Side-chain replacements in a minibinder against the ribonuclease P protein component

The binder covers an arginine-rich surface of the ribonuclease P protein component, where loops, helices and strands surround a small hydrophobic patch.

Target sequence: MLPTENRLRRREDFAAAVRRGRRAGRPLLVVHFRSGLTSGDRDPHASGGSAPPARAGFVVSKAVGGAVIRNLVKRRLRHLMRDRLDRFPAGSLVVVRALPGAGEAGHDQLARDLDTAVQRLLGGVPR

Starting binder sequence: DEEDEEYDEEEWAEFIAAFDAWMDEFSDVESQWDRAGIDDDELADLMEDVFTDFVDDFEASQQ

Predicted complex (target, then binder):
Amino acid sequence: MLPTENRLRRREDFAAAVRRGRRAGRPLLVVHFRSGLTSGDRDPHASGGSAPPARAGFVVSKAVGGAVIRNLVKRRLRHLMRDRLDRFPAGSLVVVRALPGAGEAGHDQLARDLDTAVQRLLGGVPR
Amino acid sequence: DEEDEEYDEEEWAEFIAAFDAWMDEFSDVESQWDRAGIDDDELADLMEDVFTDFVDDFEASQQ
């Protein structure tokens, strides 16, 4: 289960991730990511202005399967993202969309696709 | 690999246009949820549900 502070819940936040974010497509899922505020403030004690933690939302459409399968996939993706959210900068907005194969995939397959997508979005191509 | 093509640019443009229209229509509903005092976890569930419904409708329209 994802903590409340790590959940997307605003229409505009979904839109920011989907419209203006980067995306990485994998066989089992697509990840949309928009970076949040970058800390450029030299004052580490700025009160009341702490950046919110990264937030994620999950989309598992009917293309994935029936209701039981969709609920299972959504719970797996929430669990996997919970362990990975601390890799995202504060203020990050993340939307994870399952693709049709996700309902048939094993846990390790979903985890590898998620990790690959996250690495592409956060790492970029180093020089 | 051999399928290194990006998302179809035209399909993506259609998706974004439909998404923008949906976003405009949904702003009033979101305001009503705020006034109803829906807690943050329920709000997240609701938003995920309606966005998923939009995706379902868009995918069906592609048939």
């Amino acid at each position: 289960m994802l903590p409340t502070e790590n959940r997307l819940r605003r229409r505009e936040d979904f839109a920011a991730a989907v419209r203006r974010g980067r995306r990485a497509g994998r066989p089992l899922l697509v990840v949309h990511f928009r970076s949040g505020l970058t800390s450029g403030d030299r004052d580490p004690h700025a009160s009341g202005g702490s950046a919110p933690p990264a937030r994620a939302g999950f989309v598992v459409s009917k293309a994935v399967g029936g209701a039981v399968i969709r609920n299972l996939v959504k719970r797996r993706l929430r669990h996997l993202m919970r362990d990975r959210l601390d890799r995202f900068p504060a203020g990050s907005l993340v939307v994870v969309r399952a693709l049709p194969g996700a309902g048939e995939a094993g846990h390790d397959q979903l985890a590898r696709d998620l990790d690959t997508a996250v690495q592409r979005l956060l790492g970029g191509v180093p020089r | 690999d051999e399928e290194d093509e990006e998302y179809d640019e035209e399909e993506w443009a259609e998706f974004i246009a439909a998404f923008d229209a949906w976003m405009d229509e949904f702003s009033d509903v979101e305001s009503q949820w705020d006034r109803a005092g829906i807690d943050d976890d329920e709000l997240a569930d609701l938003m995920e549900d309606v966005f998923t419904d939009f995706v379902d409708d868009f995918e069906a329209s592609q048939q």

The acidic, 63-residue binder has an N-terminal loop and two helices. The first helix runs past target Arg23, Arg19, Ala15 and Arg11, while the second stretches from target Arg7 and Arg9 across Phe14 and Val59 to Lys62. All structures and outcomes are computed rather than measured, with each change judged from its predicted interface. Each mutant is built on and compared with the reference, the best design so far, and its replacements are kept only if it does better.

(1) D24A/S27T alters binder Asp24, which has no lasting contact, and Ser27, which grazes target Arg11. Modelled in complex with the target, the mutant seems no different as a binder. Thr27 hydrogen-bonds to target Arg11, but such a bond may offer little over bonding to water.

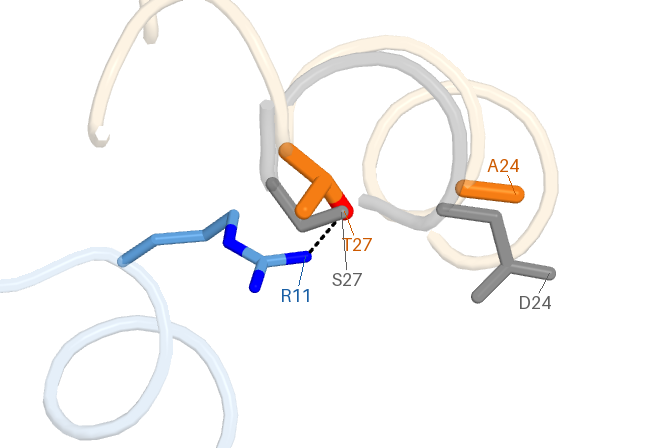
D24A/S27T near target Arg11, with old side chains in gray, new ones in orange and the target residue in blue. In every panel, a dashed line is a polar contact in that particular model; the text counts only contacts that most of the models share.

(2) I16L/D34A replaces binder Ile16, which rests against target Arg19, and Asp34, which forms a salt bridge with target Arg10. We would expect binding on par with the reference's. Leu16 preserves the packing, Ala34 gives up the bridge, and binder Glu48 pairs with target Lys74. The lost bridge appears dispensable or compensated.

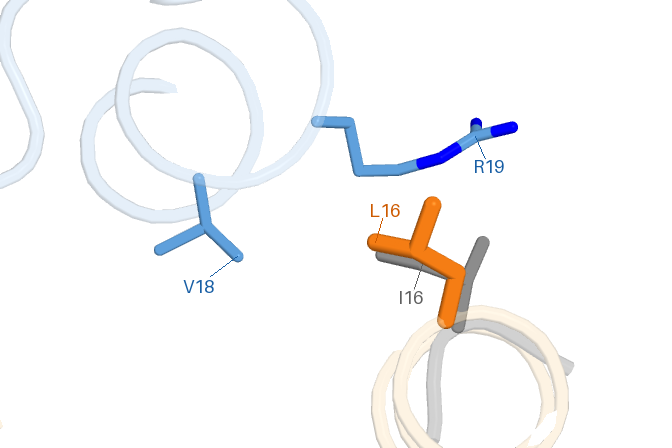
I16L beside target Val18 and Arg19.

(3) I16E/F19Y/T52M changes binder Ile16 and Phe19, which together cover target Ala15 and Arg19, and binder Thr52, which skims target Phe58 to Ser61. If these replacements are made, the reference is predicted to remain the better binder. Met52 settles against target Val59 to Ser61, but Glu16 disengages and Tyr19 only brushes target Arg11. Added polarity probably spoils the first helix's hydrophobic face, though no replacement is isolated.

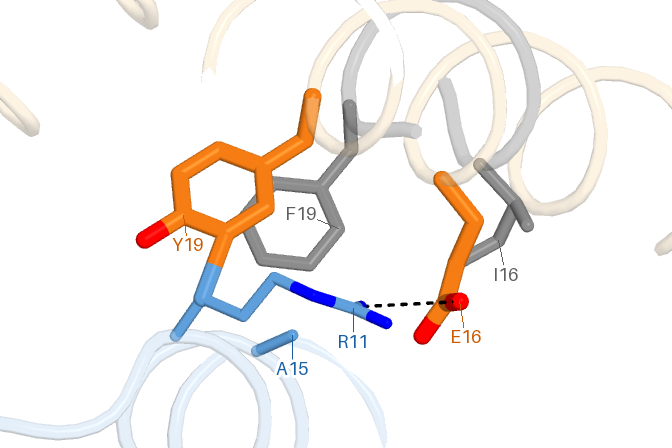
I16E/F19Y with target Arg11 and Ala15, the old binder superimposed on the new pose.

(4) W12N/D40Q replaces binder Trp12, which lies against target Arg23 and His32, and binder Asp40, which pairs with target Arg9. The binder's predicted hold is essentially unchanged. Asn12 still meets target Arg23, and Gln40 hydrogen-bonds to target Arg9. These partial substitutes may suffice, even though binder Tyr7 and Leu43 lose their packing.

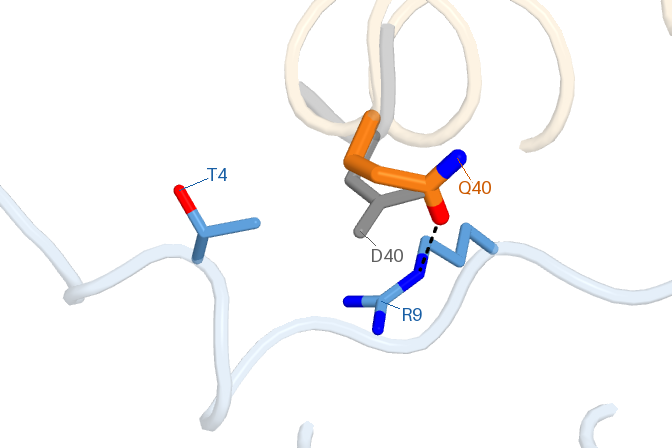
D40Q with target Thr4 and Arg9.

(5) D20E/A44Y lengthens binder Asp20, salt-bridged to target Arg19, and enlarges binder Ala44, which sits against target Arg7. Under these replacements, the modelled interface becomes far weaker. The binder cannot be placed reliably, so no new contacts can be read. A tyrosine ring plausibly does not fit where alanine approaches the target, although Glu20 may contribute.

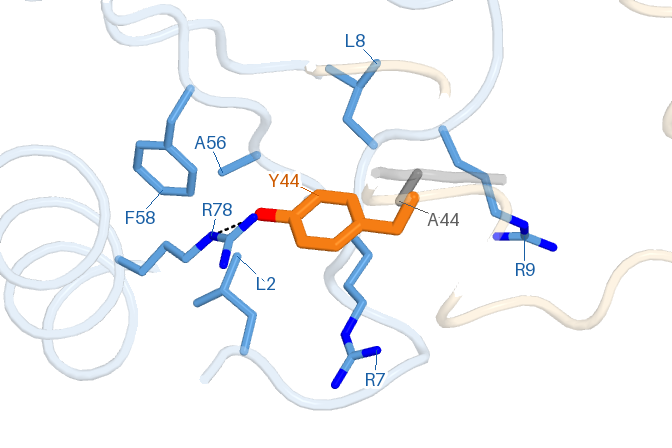
A44Y among target residues including Arg7, Leu8, Arg9, Phe58 and Arg78.

(6) D4Y/L43M replaces Asp4, unengaged in the binder's loop, and Leu43, which leans on target Arg9. Predicted recognition of the target is greatly improved, and this mutant becomes the reference. Tyr4 lies against target Arg26, Pro27 and Leu99 and bonds backbone to backbone with target Gly25. Binder Glu2 and Glu6 also gain contacts, whereas Met43 touches the target only lightly. The ring seems to anchor the loop along a target strand, though the replacements are not tested separately.

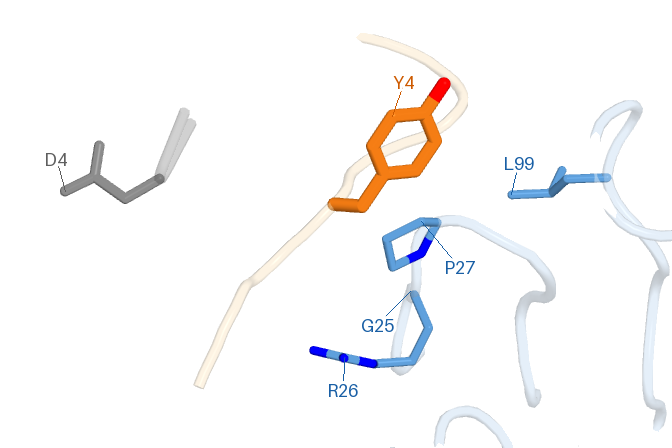
D4Y with target Gly25, Arg26, Pro27 and Leu99, the old binder superimposed on the new pose.

(7) E6P/W12T changes binder Glu6, which bridges to target Arg23 and Arg97 and contacts Val30 and Leu99, and binder Trp12, lying on target Arg23 and His32. In the modelled complex, the mutant appears a much weaker binder. Pro6 makes no stable contact, Thr12 shifts to target Arg19 and Arg20, and other first-helix contacts disappear. A small, β-branched threonine may seat this helix poorly, but its effect is confounded with the proline's.

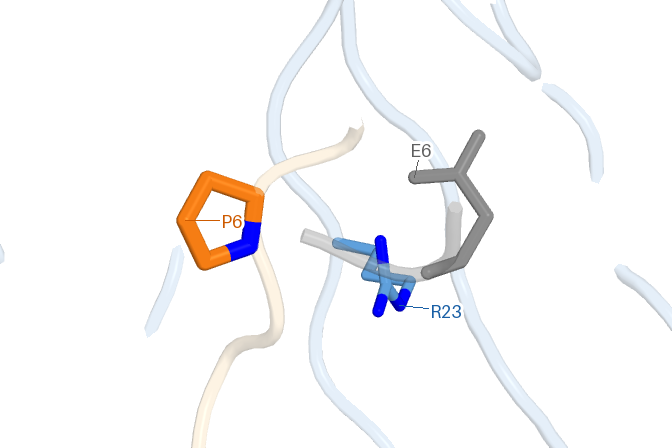
E6P with target Arg23, the old binder superimposed on the new pose.

(8) F15P/D49A replaces binder Phe15 and Asp49, in marginal contact with target Val18 and Lys74, respectively. We would expect binding far weaker than the reference's. Neither new residue engages the target, and binder Glu2, Tyr4 and Glu6 all lose contacts. Proline lacks the amide hydrogen a helix needs, so it probably distorts the first helix and displaces the preceding loop.

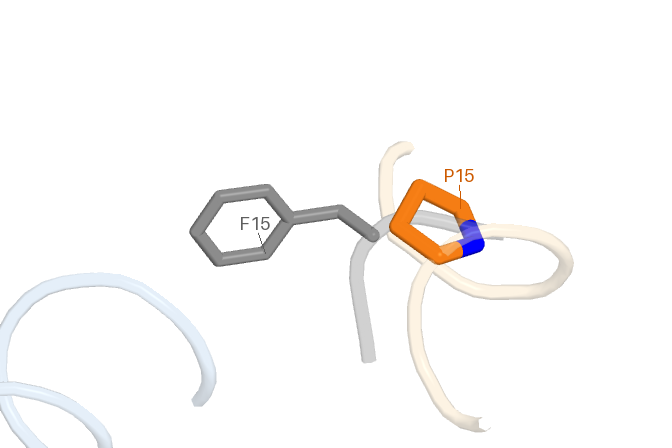
F15P, with no target residue near enough to be drawn.

(9) E2K/M23L/F26Y alters binder Glu2, whose backbone bonds to target Arg26 and Arg120; binder Met23, against target Arg11, Glu12 and Ala15; and binder Phe26, just reaching target Arg11. With these changes, the reference is predicted to be roughly matched. Lys2 retains only glancing contact, Leu23 keeps most of methionine's interactions, and Tyr26 stays peripheral. The bonds at position 2 thus seem to matter little.

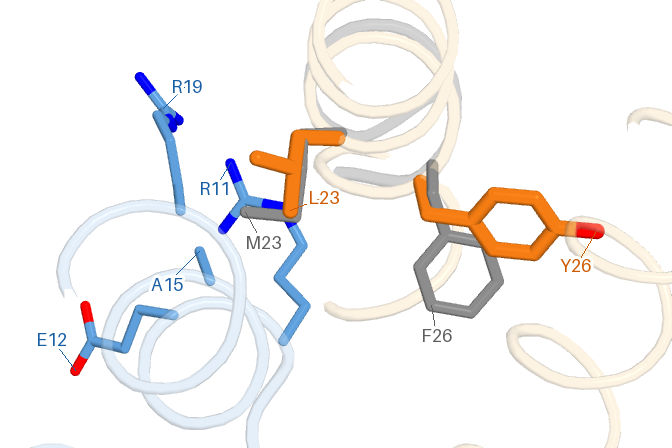
M23L/F26Y with target Arg11, Glu12, Ala15 and Arg19.

(10) W12T/S27K replaces binder Trp12, on target Arg23 and His32, and binder Ser27, at the edge of target Arg11. The computed hold on the target is much weaker. Lys27 lies against target Arg11, Thr12 has no lasting partner, and binder Glu2 and Tyr4 lose contacts. Charge repulsion may contribute, but the replacement shared with mutant 7 points to threonine. Since asparagine is tolerated in mutant 4, either branching is the problem or tryptophan matters more once the loop is docked.

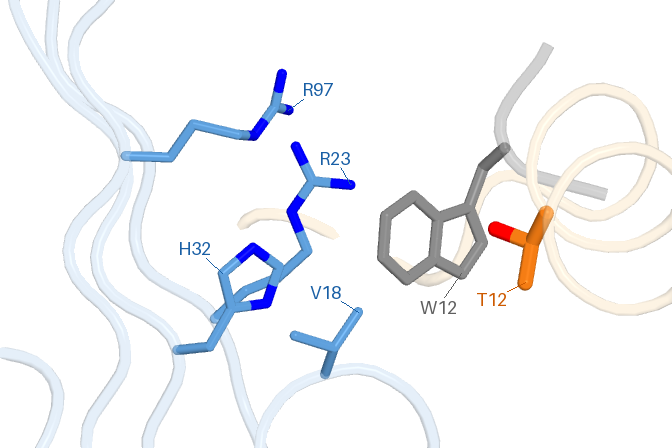
W12T with target Val18, Arg23, His32 and Arg97.

(11) E3D/T52L/D56Q changes binder Glu3, against target Arg120; binder Thr52, against target Val59; and binder Asp56, which contacts target Ser61 and bonds to the backbone of Lys62. The interface is predicted to become weaker. Asp3 gains a salt bridge and Leu52 packs more widely, but Gln56 loses the backbone bond and binder Val55 leaves target Val59. The lost bond may be responsible, as may bulk at position 52, which is also enlarged in mutant 3.

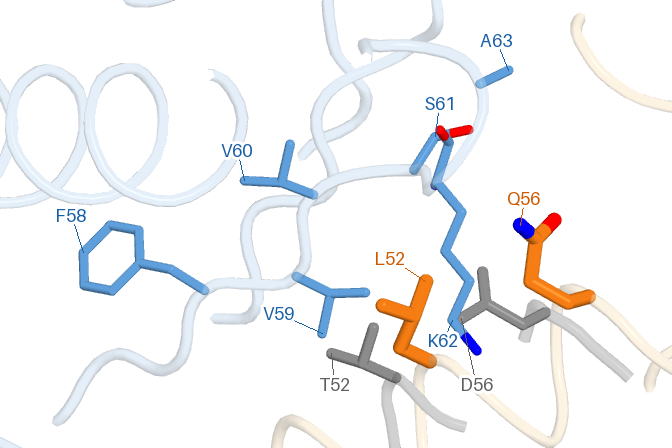
T52L/D56Q along target Phe58 to Ala63.

(12) Y7E/F51Y replaces binder Tyr7, loosely near target Arg23 and Arg97, and binder Phe51, nestled against target Phe14, Val18 and Val59. Modelled recognition is far poorer than in the reference. Glu7 pairs with target Arg97 in place of binder Glu6, binder Tyr4 loses its backbone bond, and Tyr51 leaves target Val18. A hydroxyl in a hydrophobic patch, competition between neighbouring acids, or both could explain the decline.

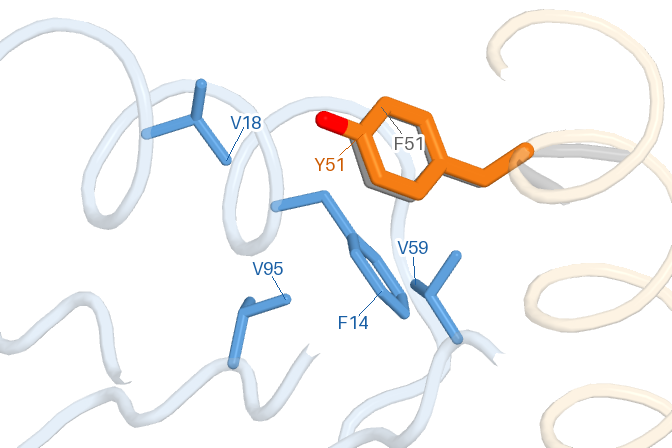
F51Y with target Phe14, Val18, Val59 and Val95.

(13) I16L/F26M changes binder Ile16, on target Arg19, and binder Phe26, which grazes target Arg11. Modelled with the target, the mutant seems a stronger binder and becomes the reference. Both new residues keep their predecessors' contacts, while binder Met43 now rests on target Arg9. These contacts do not readily explain the gain, and I16L brings none when paired with D34A in mutant 2.

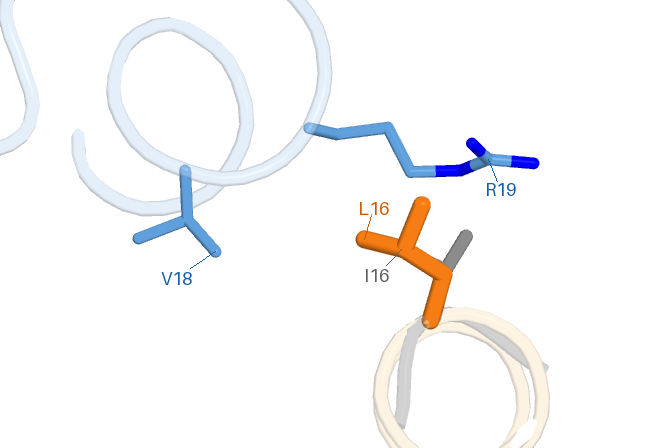
I16L with target Val18 and Arg19.

(14) F19L/M23K/D28S replaces binder Phe19, on target Ala15, Val18 and Arg19; binder Met23, on target Arg11, Glu12 and Ala15; and the binder's unengaged Asp28. We would expect stronger binding, and all three pass into the reference. Leu19 covers the same residues, Lys23 lies against target Glu12 and Ala15 with a backbone bond to Arg11, and Ser28 stays free. Binder Trp22 and Met26 close onto target Arg11. The smaller leucine may let the helix settle, and lysine may suit the nearby glutamate, but the credit cannot be divided.

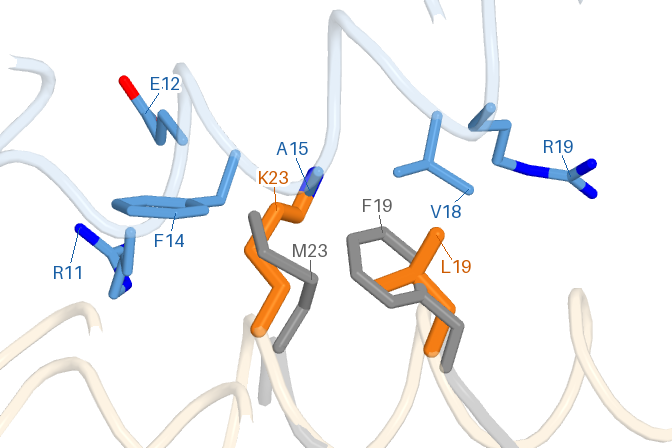
F19L/M23K with target Arg11, Glu12, Phe14, Ala15, Val18 and Arg19.

(15) S27A/Q32R alters binder Ser27, now against target Arg11, and binder Gln32, outside the interface. If both are replaced, the reference is expected to be about equalled. Ala27 keeps the contact and Arg32 finds no partner, suggesting that the serine hydroxyl is unnecessary.

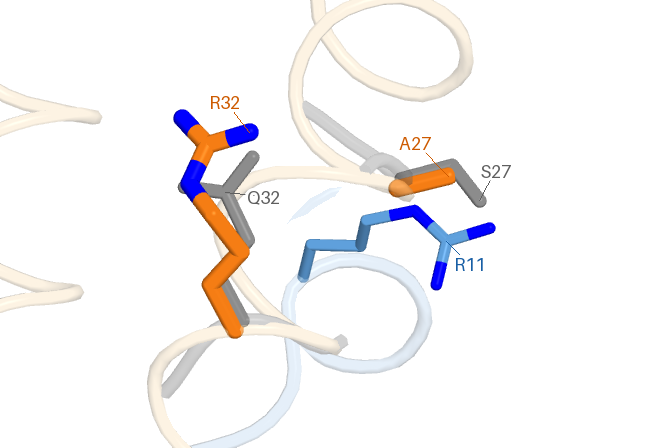
S27A/Q32R with target Arg11.

(16) E6P/S27A replaces binder Glu6, which pairs with target Arg23 and Arg97 and touches Val30 and Leu99, and binder Ser27, beside target Arg11. The predicted hold is about the same. Pro6 retains target Val30 and Ala27 retains target Arg11, while binder Glu5 and Tyr7 take up target Arg23 and Arg97. The loop apparently compensates, which further implicates threonine in mutant 7, although the backgrounds differ.

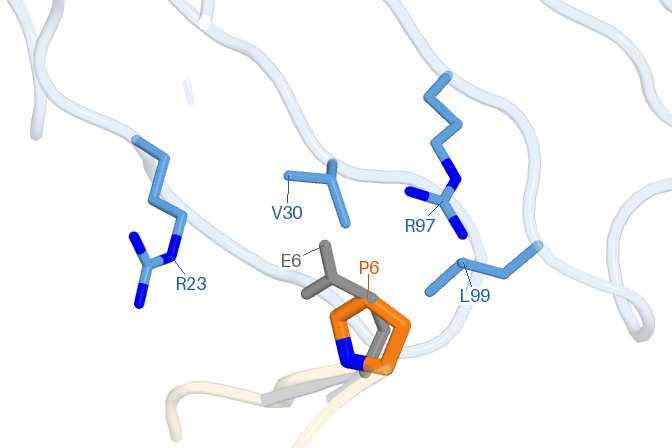
E6P with target Arg23, Val30, Arg97 and Leu99.

(17) S27A/D56N changes binder Ser27, on target Arg11, and binder Asp56, on target Ser61 and Lys62. Under these replacements, the modelled interface becomes neither stronger nor weaker. Both positions keep their contacts, including the bond to the backbone of target Lys62, though binder Tyr7 loses its bond to target Arg97. Set beside mutant 11, this suggests that length matters more than charge at position 56.

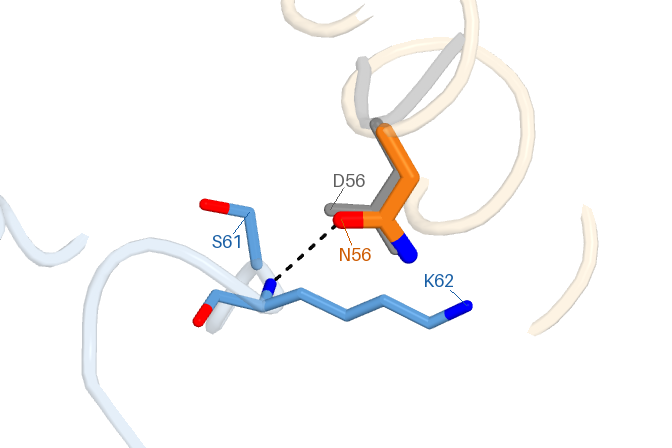
D56N with target Ser61 and Lys62.

The best design overall is mutant 14, carrying D4Y/I16L/F19L/M23K/F26M/D28S/L43M. Its interface is modelled with confidence, and its predicted binding is far better than that of the starting design.

Final binder sequence: DEEYEEYDEEEWAEFLAALDAWKDEMSSVESQWDRAGIDDDEMADLMEDVFTDFVDDFEASQQ

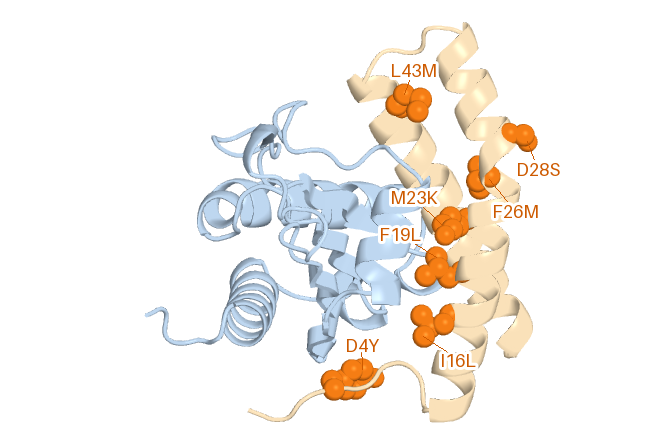
The final complex, with the target in pale blue, the binder in pale orange and side chains that differ from the start as orange spheres.

Against this target, the predictions favor a hydrophobic centre bordered by acids. Binder Met47, Phe51 and Val55 cover target Phe14 and Val59, while binder Asp20, Glu30, Asp41, Asp45 and Glu48 meet the surrounding basic residues. The largest gain accompanies an aromatic residue at binder position 4, against target Pro27 and Leu99. In the binder's first helix, the favored combination is Trp12, leucines at 16 and 19, Lys23 and Met26. Position 56 suits a short hydrogen-bond acceptor, aspartate or asparagine, whereas the individual charges at 2, 6, 34 and 40 appear negotiable.

The predictions disfavor proline within the first helix, threonine at 12, more polar side chains at 16, 19 and 51, and added bulk at 44 and 52. Each of these cautions is an inference from replacements made in combination.